# How a nanobody meets a response regulator receiver domain

Our starting design is a 115-residue nanobody set against the strands, loops and helices of a response regulator receiver domain-containing protein from Ohtaekwangia.

Target sequence: MSLRVLIVDDDGVIVLLHKRIIMNSGLCSDPMVFSNGKTALEYLHAHVQEASRYLILLDINMPVMNGWEFLDSIKSTSLAMQVKVIVISSSINSSDREKAGQYTEVINYIEKPLKQDQLTGFSIS

Starting nanobody: EVQLVESGGGLVQTGDSLRLSCAASGSIGSLNIMAWFRQAPGKQRELVARVFSSGVTVYADFAKVRFTISRDTAKQTVYLQMSSLRPEDTAVYYCAVIELFDAYWGQGTQVTVSS

In silico complex, binder last:
Amino acid sequence: MSLRVLIVDDDGVIVLLHKRIIMNSGLCSDPMVFSNGKTALEYLHAHVQEASRYLILLDINMPVMNGWEFLDSIKSTSLAMQVKVIVISSSINSSDREKAGQYTEVINYIEKPLKQDQLTGFSIS
Amino acid sequence: EVQLVESGGGLVQTGDSLRLSCAASGSIGSLNIMAWFRQAPGKQRELVARVFSSGVTVYADFAKVRFTISRDTAKQTVYLQMSSLRPEDTAVYYCAVIELFDAYWGQGTQVTVSS
């Protein structure tokens, strides 16, 4: 089973950094990039029948569709079984951390930028 | 393969404190959640608390004030500090490690709180 990684963030500098960190970690050799939640969600729906598994690095504060709206859209659909999310935030906020924890698909909450040492112990087959 | 061993359970009195420990053996990647669940007789297993690898903690409403989850990454160990224990906290407490789409469970440790 292959893991696909999606970087959902509208900051080009952050995207480049996170893409390199993901590739260096061994999680994924070619992470996909989406600049907003709407286009990422459209991609996931269009590919739901492929039975793929996704790790999504999700920026909360985005135009068009923010990260909370993205999470709400996933949790009521069959996509919830295919997705794990790392919430990436530019600020430390206890209410946002508590909110992120209420989503079962969320496996981490990290202040951006992501650091290389936060993604270790993986190998790509 | 990941195996989990809980310890620290026992019989205590109302108002006492108790610290549970759970050590994980085997290799665990950095994207893991360590958690405590509990199951009282005749009840469904319920989440008590979980802690992300970043250190962010999430608690069930009943646990927010009286319980504290923590982890020691070097020892691959998660702790649950329980304070002001009440008879309704009587349950088997289970440790869990969730790694992306896989979950591993311990055998459980009994906590009994007498009045």
């Amino acid at each position: 089973m292959s893991l696909r990684v999606l970087i959902v963030d509208d900051d080009g500098v952050i995207v480049l950094l996170h893409k390199r960190i993901i590739m260096n970690s061994g999680l994924c050799s070619d992470p996909m990039v989406f600049s907003n939640g709407k286009t990422a969600l459209e991609y996931l729906h269009a590919h739901v029948q492929e039975a793929s598994r996704y790790l999504i690095l999700l920026d909360i504060n985005m135009p068009v569709m923010n990260g909370w709206e993205f999470l709400d859209s996933i949790k009521s659909t069959s996509l919830a079984m295919q997705v794990k999310v790392i919430v990436i935030s530019s600020s430390i906020n206890s209410s946002d951390r508590e909110k992120a924890g209420q989503y079962t698909e969320v496996i981490n909450y990290i202040e951006k930028p992501l650091k290389q040492d936060q993604l270790t112990g993986f190998s790509i087959s | 393969e990941v195996q989990l061993v809980e310890s620290g359970g026992g019989l205590v009195q109302t108002g006492d404190s108790l610290r549970l420990s759970c050590a994980a053996s085997g290799s665990i990647g950095s994207l893991n959640i360590m958690a405590w669940f509990r199951q009282a007789p005749g009840k469904q297993r319920e989440l008590v608390a979980r802690v992300f690898s970043s250190g962010v903690t999430v608690y069930a409403d009943f646990a927010k004030v009286r319980f504290t989850i923590s982890r020691d990454t070097a020892k691959q160990t998660v702790y649950l500090q329980m304070s002001s224990l009440r008879p309704e906290d009587t349950a088997v407490y289970y440790c869990a490690v969730i790694e992306l789409f896989d979950a591993y469970w311990g055998q459980g440790t009994q906590v009994t709180v007498s009045s």

Every structure and outcome here comes from computation, not from measurement. Numbering runs sequentially along each chain, without an antibody scheme.

In the binder's CDR1, S30 hydrogen bonds to the backbone of target Q118 and T120, L31 rests against target I86, L119 and F122, and I33 meets target I107. In CDR2, F52 covers target G101, V106, I107 and N108. Around it, R50 bonds to the target G101 backbone, S53 and S54 bond to target N108, and V56 and V58 touch target R97 and G101, respectively. In CDR3, L100 contacts target L55, while F101 lies across target R53, Q82, V83 and K84.

Each candidate carries mutations in the binder and is compared with the parent sequence, the best design so far.

## CDR1 and CDR2: positions 30, 54 and 58

Suppose we swap in S30R. Is that an upgrade for binding?

Prediction: No, a downgrade. Arginine still bonds to target T120 and lies against Q118, but serine's hydrogen bond to the Q118 backbone is gone. A long, flexible side chain may suit this target loop less well than a compact one.

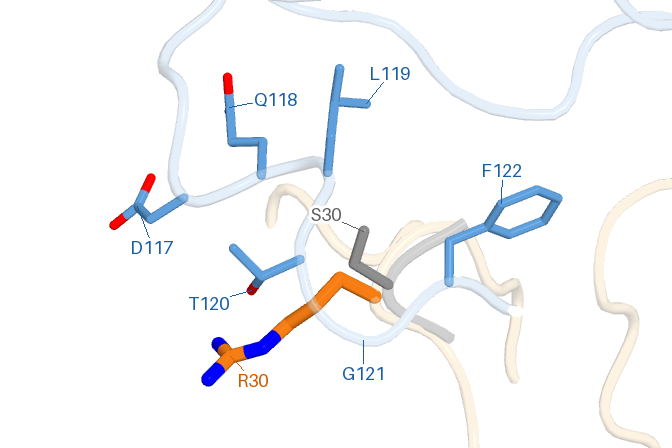
S30R beside target Q118 and T120, with the old side chain gray, the new one orange and target residues blue. Here and below, any dashes link polar atoms that lie close in one sampled model; the description keeps to bonds found in a majority of the models.

What should we expect of S54D relative to the parent sequence?

Prediction: Binding is likely much impaired. Aspartate forms a salt bridge with target R97 but gives up serine's hydrogen bonds to N108 and the Y109 backbone. Binder F52 also loses target V106 and N108, although binder L31 gains I107 and N108. Serine's hydroxyl can donate a hydrogen bond, which a carboxylate cannot, and the new charge pair apparently fails to compensate.

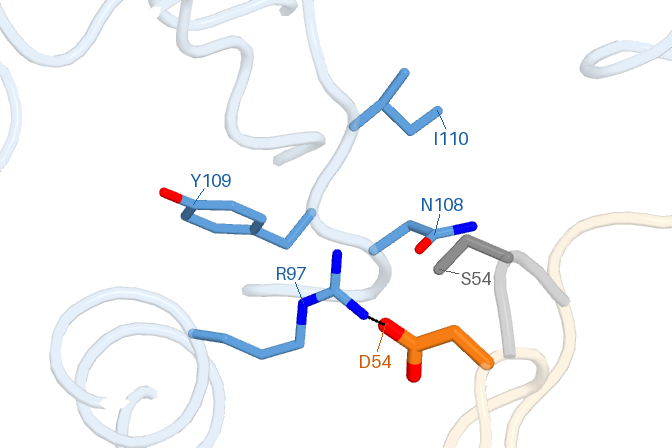
S54D with target R97, N108 and Y109.

Does S54A+V58G improve complementarity with the target?

Prediction: No, binding worsens. A54 only grazes target N108 and Y109, where serine makes hydrogen bonds, and G58 hardly reaches valine's partner, target G101. Binder R50 gains a bond to the target V106 backbone. Losing the hydroxyl is again a plausible cost, but either truncation could be responsible.

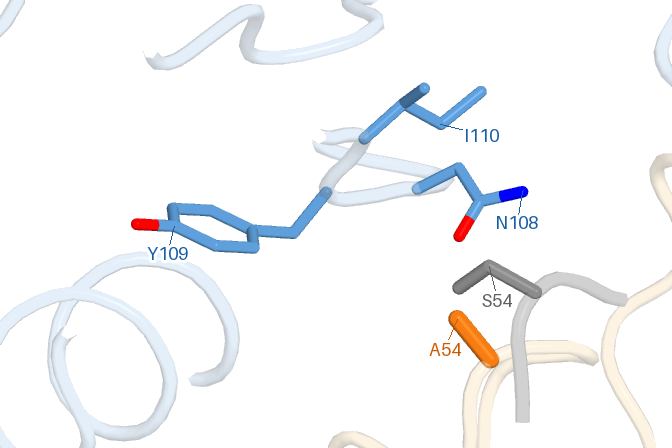
S54A with target N108, Y109 and I110.

How does S30P+V58H stack up against the parent sequence on binding?

Prediction: Ahead of it, so both mutations are carried forward. Proline trades serine's hydrogen bonds for packing along target L119, T120, G121 and F122. Histidine sits against target G101, as valine does. Proline's rigid, nonpolar ring may fit the target loop and steady CDR1, but we cannot separate its contribution from histidine's.

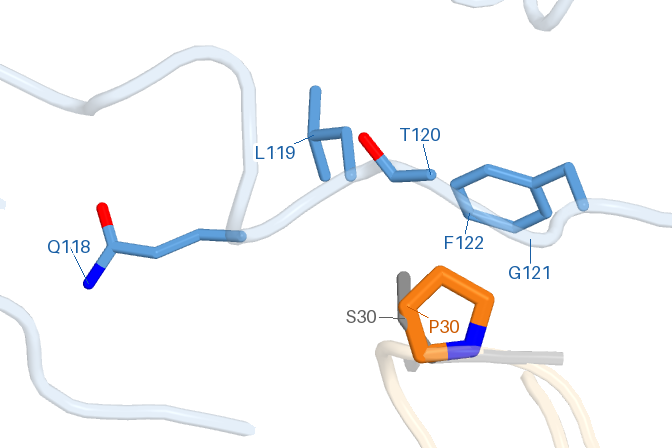
S30P beside the target stretch from Q118 to F122.

## CDR3, with CDR2 positions 50 and 54

May I ask whether L100E is bad news for binding?

Prediction: Yes, very bad news. Leucine rests on target L55, whereas the glutamate candidate cannot be placed reliably, leaving no new contacts to inspect. A reasonable inference is that a charge is costly beside this hydrophobic strand residue.

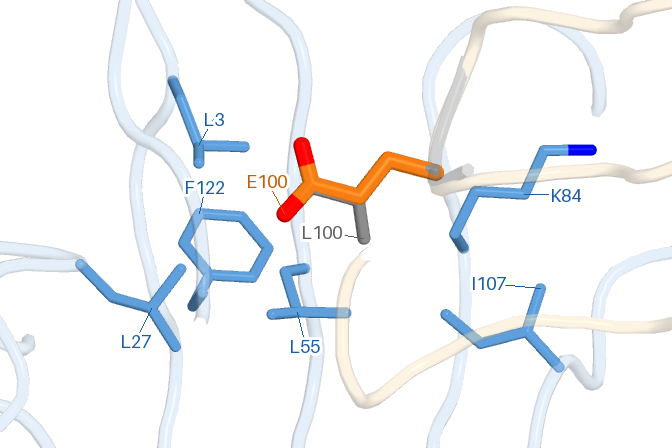
L100E with target L3, L27, L55 and F122.

How would you characterise the binding of S54L+F101L?

Prediction: Severely impaired. The candidate removes the hydroxyl that bonds to target N108 and Y109, along with the ring that spans target R53 and Q82 through K84. Leucine offers neither a side-chain hydrogen bond nor a flat aromatic face. No dependable arrangement emerges, and the blame cannot be divided.

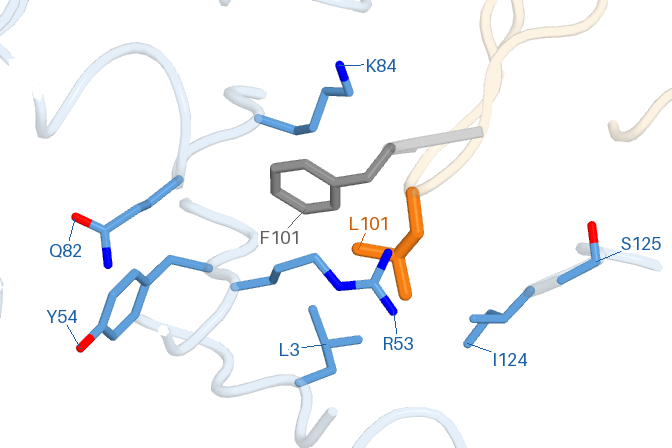
F101L with target R53, Q82 and K84.

Suppose we put in I98F. Would binding get an upgrade?

Prediction: No, more of a wash, and the parent sequence stays. Neither side chain makes lasting contact with the target, which may explain the tolerance. Notice that binder L100 loses its contact with target L55 at no evident cost.

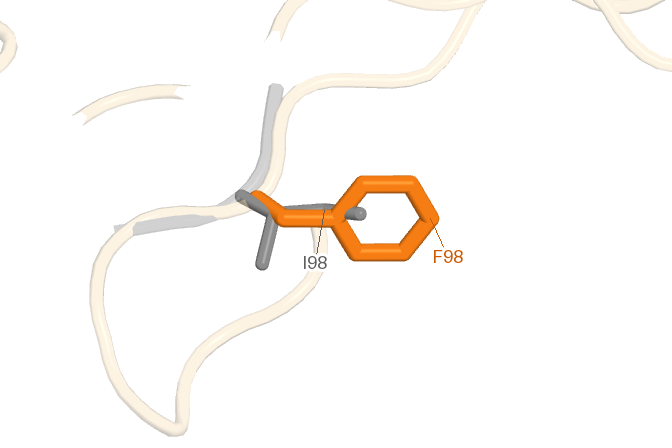
I98F, with no target residue near enough to be drawn.

What is the expected outcome of F101P against the parent sequence?

Prediction: Binding is likely far weaker. Phenylalanine's broad contact with target R53, Q82, V83 and K84 gives way to an uncertain placement. Proline removes the aromatic ring and also constrains the backbone, so lost packing, a distorted CDR3 or both could be at work.

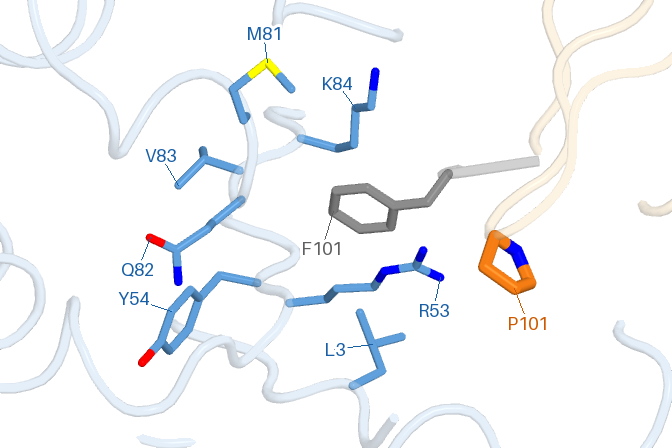
F101P laid onto the earlier design's pose, near target R53, Q82, V83 and K84.

Does R50S+L100G make the interface more complementary?

Prediction: No, binding worsens sharply. In the parent sequence, R50 bonds to the backbone of target G101 and Y103, and L100 touches target L55. Serine probably lacks arginine's reach, and glycine may loosen CDR3. The modelled complex is too uncertain to confirm either idea.

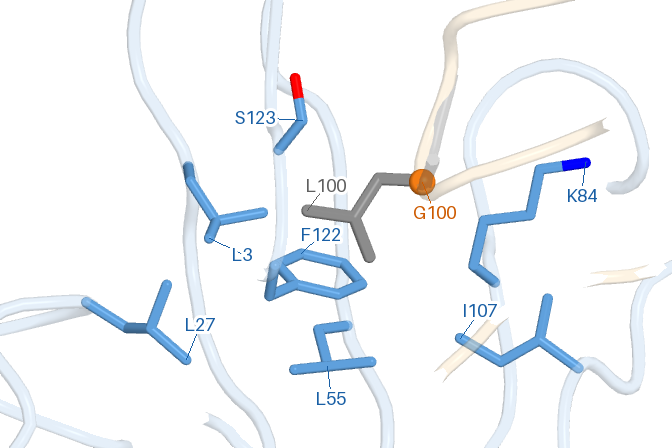
L100G with target L27, L55 and F122.

## CDR1 positions 30 and 33, with position 58

Where does P30S+H58N stand on binding beside the parent sequence?

Prediction: Behind it. Serine bonds to the backbone of target Q118, L119 and T120, replacing proline's packing from L119 to F122. Asparagine keeps histidine's contact with target G101 and adds a bond to its backbone. Why might extra hydrogen bonds not help? Polar groups must shed water to form them, so the net gain can be small. Neither mutation is isolated here.

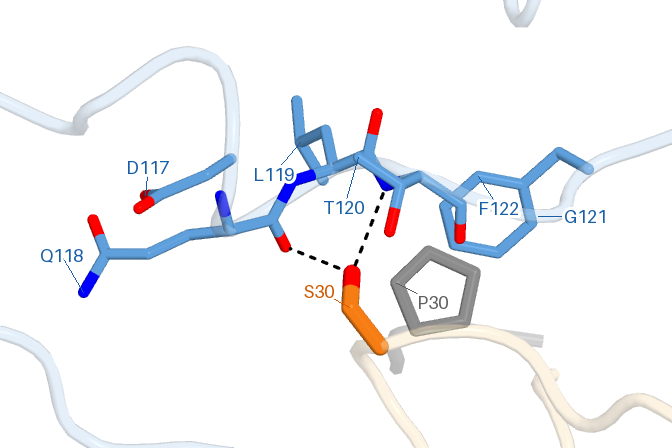
P30S beside target Q118, L119, T120 and F122.

Would you say I33V is bad news for binding?

Prediction: No, it is good news, and V33 joins the parent sequence. Valine is one carbon smaller and still meets target I107, so this contact alone does not explain the gain. Perhaps the smaller branched side chain lets neighbouring residues settle more comfortably.

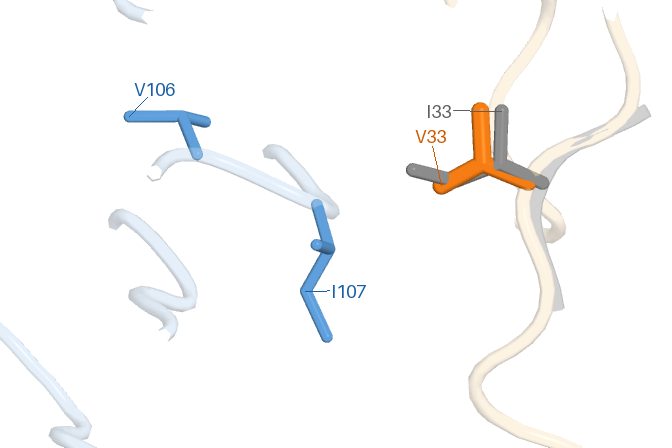
I33V with target V106 and I107.

## CDR3 positions 100 and 101, and contacts across CDR1 and CDR2

How should we describe the binding outcome of L100V+F101Y?

Prediction: Impaired binding. V100 keeps target L55 and adds L3 and F122, while the binder backbone at 99 and 100 bonds to target K84. Y101 leaves phenylalanine's patch for target L3 and F122, its backbone bonding to R53, and binder P30 loses target G121. The rearranged interface seems a poorer fit despite its new contacts, though we cannot say which mutation drives it.

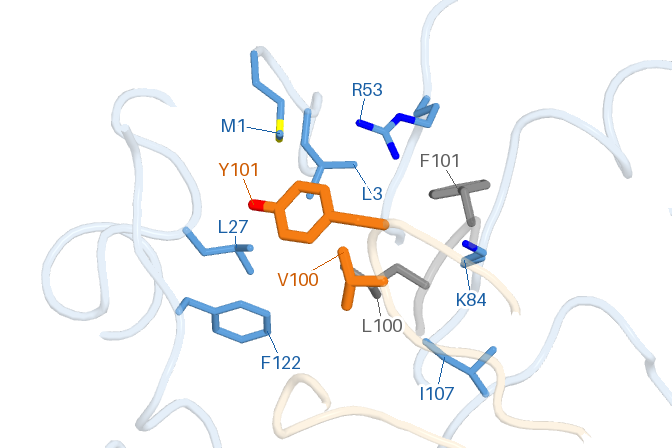
L100V+F101Y near target L3, R53, K84 and F122, with the old binder laid onto the new pose.

Suppose we introduce F52W+L100A. Is binding upgraded?

Prediction: No, it is a large downgrade. In the parent sequence, F52 lies along target V106 through Y109 and L100 meets target L55, but the candidate finds no trustworthy position. Tryptophan may be too bulky for its site, alanine too small for its own, or both.

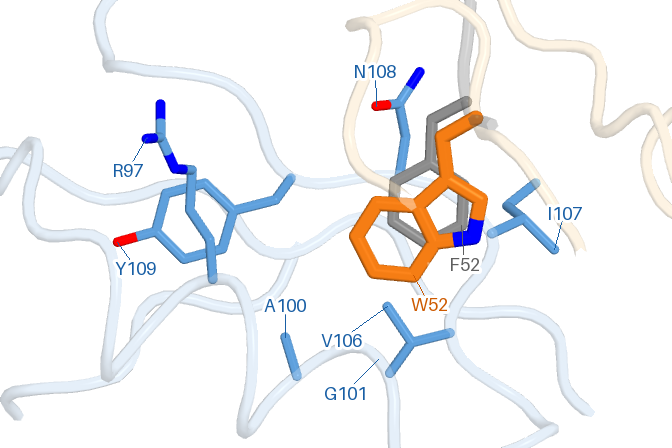
F52W with target G101 and V106 through Y109.

What do you expect from P30Q+R50T relative to the parent sequence?

Prediction: Binding is likely greatly impaired. Glutamine touches target Q118 and T120 but misses proline's contacts with L119, G121 and F122. Threonine has no stable partner, whereas arginine by now bonds to the backbone of target G101, Y103 and V106. Binder L100 also loses target L55. The missing arginine network is a plausible cause, although the paired mutation prevents a firm assignment.

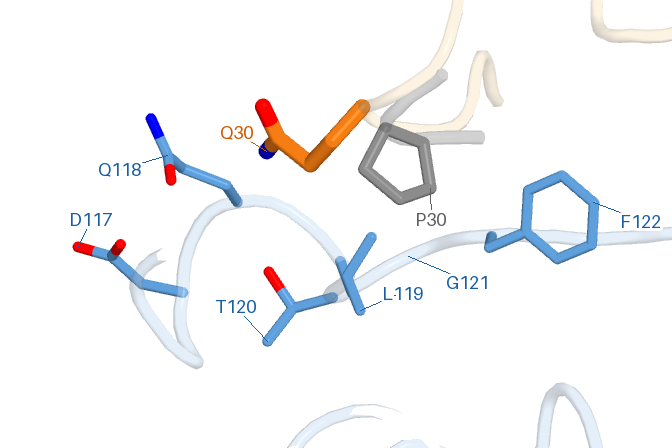
P30Q beside target Q118, T120 and F122.

Does L100W improve the fit to the target?

Prediction: No, binding becomes much worse. Tryptophan keeps target L55 and also reaches L27, I107, L119 and F122. Meanwhile, binder P30 shifts off target L119, T120 and G121 toward Q118, and binder L31 and F101 pick up target I110 and L3, respectively. The large ring appears to win its contacts by displacing CDR1.

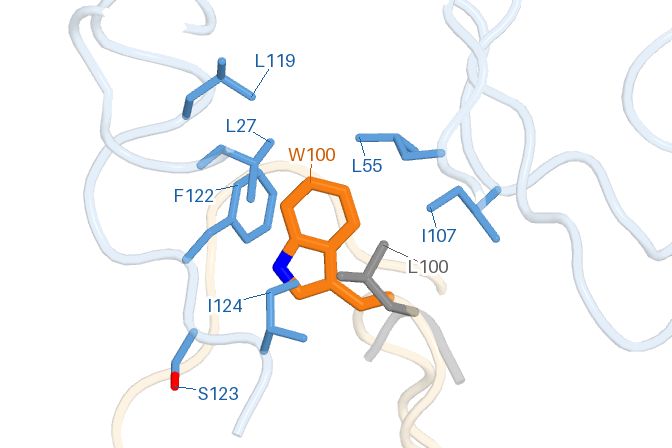
L100W among target L27, L55, I107, L119 and F122.

## Around target I107 and N108, with binder position 99

How does V33A compare with the parent sequence on binding?

Prediction: Far behind it. Alanine only brushes target I107, which valine packs against, and binder R50 loses its bond to the target V106 backbone. Taken with the isoleucine result, this suggests a size optimum, with valine large enough to reach and carrying no surplus bulk.

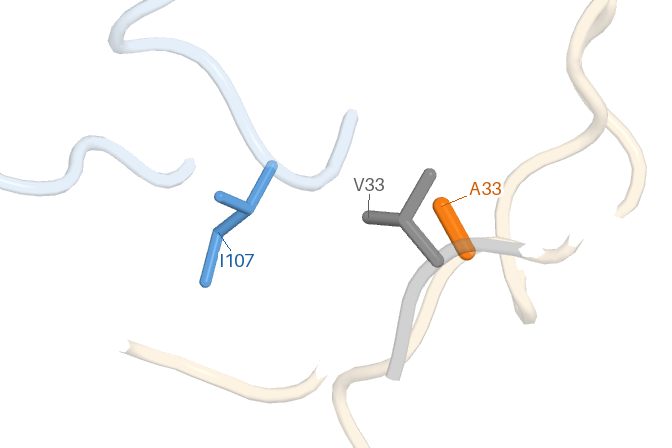
V33A with target I107.

If I may ask, is F52H bad news for binding?

Prediction: Yes, very much so. Histidine retains target V106, I107 and N108 and bonds to the V106 backbone, but loses Y109. Binder R50 gives up its bonds to target Y103 and V106, and binder S54 its bond to Y109. New contacts from binder P30, L31 and S54 do not make up for this. The polar ring may compete with R50 and unsettle the surrounding network.

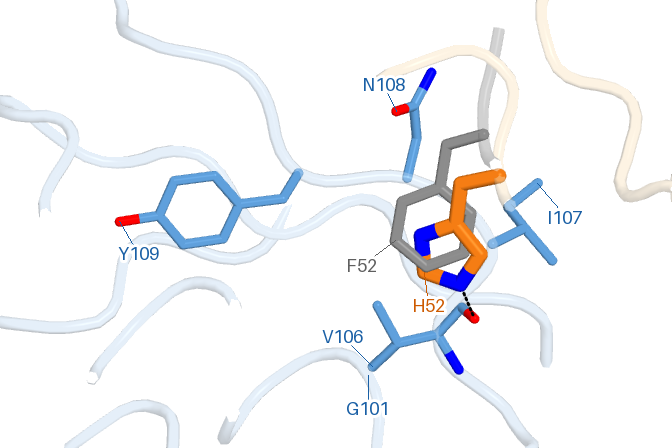
F52H with target V106, I107, N108 and Y109.

How would you characterise binding with S53V+E99I?

Prediction: Improved, and both mutations are kept. Valine drops serine's hydrogen bond to target N108 and scarcely touches it, while the backbone of binder S54 gains bonds to target R97 and N108. Position 99 has no persistent target contact before or after. Binder L31 exchanges target I86 and L119 for L27, and binder L100 loses target L55. CDR2 may be better seated, but the contacts neither fully explain the gain nor assign it to one mutation.

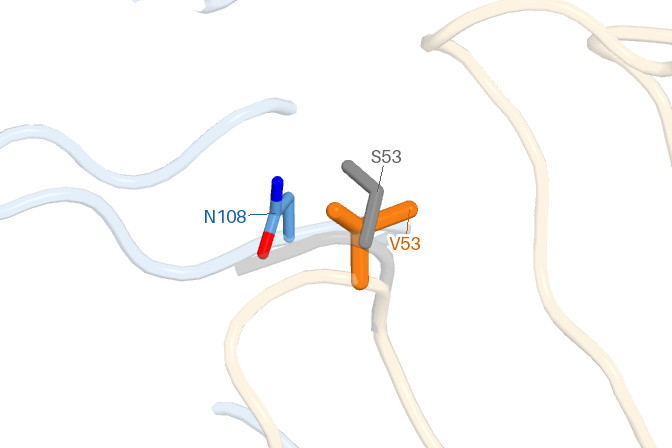
S53V with target N108.

## The interface as a whole

The best design carries S30P+I33V+S53V+V58H+E99I. It is predicted to bind far better than the starting design, and its interface is modelled with confidence.

Final sequence: EVQLVESGGGLVQTGDSLRLSCAASGSIGPLNVMAWFRQAPGKQRELVARVFVSGVTHYADFAKVRFTISRDTAKQTVYLQMSSLRPEDTAVYYCAVIILFDAYWGQGTQVTVSS

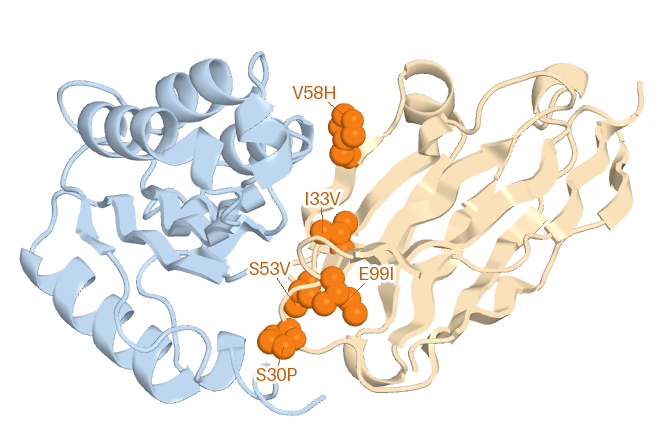
The whole final complex, with the target pale blue, the binder pale orange and side chains that differ from the start as orange spheres.

So what does this target want from a binder? Around target V106 through N108, the predictions favor closely sized nonpolar side chains: valine at binder position 33 and phenylalanine at 52. Beside them, they favor hydrogen bond donors, with serine at 54 addressing target N108 and arginine at 50 reaching the target backbone at G101, Y103 and V106. The evidence for arginine comes only from paired mutations.

Elsewhere, the predictions favor phenylalanine at binder position 101, over target R53 and Q82 through K84, and proline at 30, which joins binder L31 against target F122. P30 earns its place together with H58, and V53 together with I99, so each pair shares its credit. Leucine remains the preferred residue at binder position 100, even though its contact with target L55 appears dispensable.

The predictions disfavor a negative charge at binder position 54 or 100, arginine at 30, alanine at 33, histidine at 52, tryptophan at 100 and proline at 101. More broadly, they give little reward to a new salt bridge or a wider contact patch that pulls neighbouring residues away from their partners.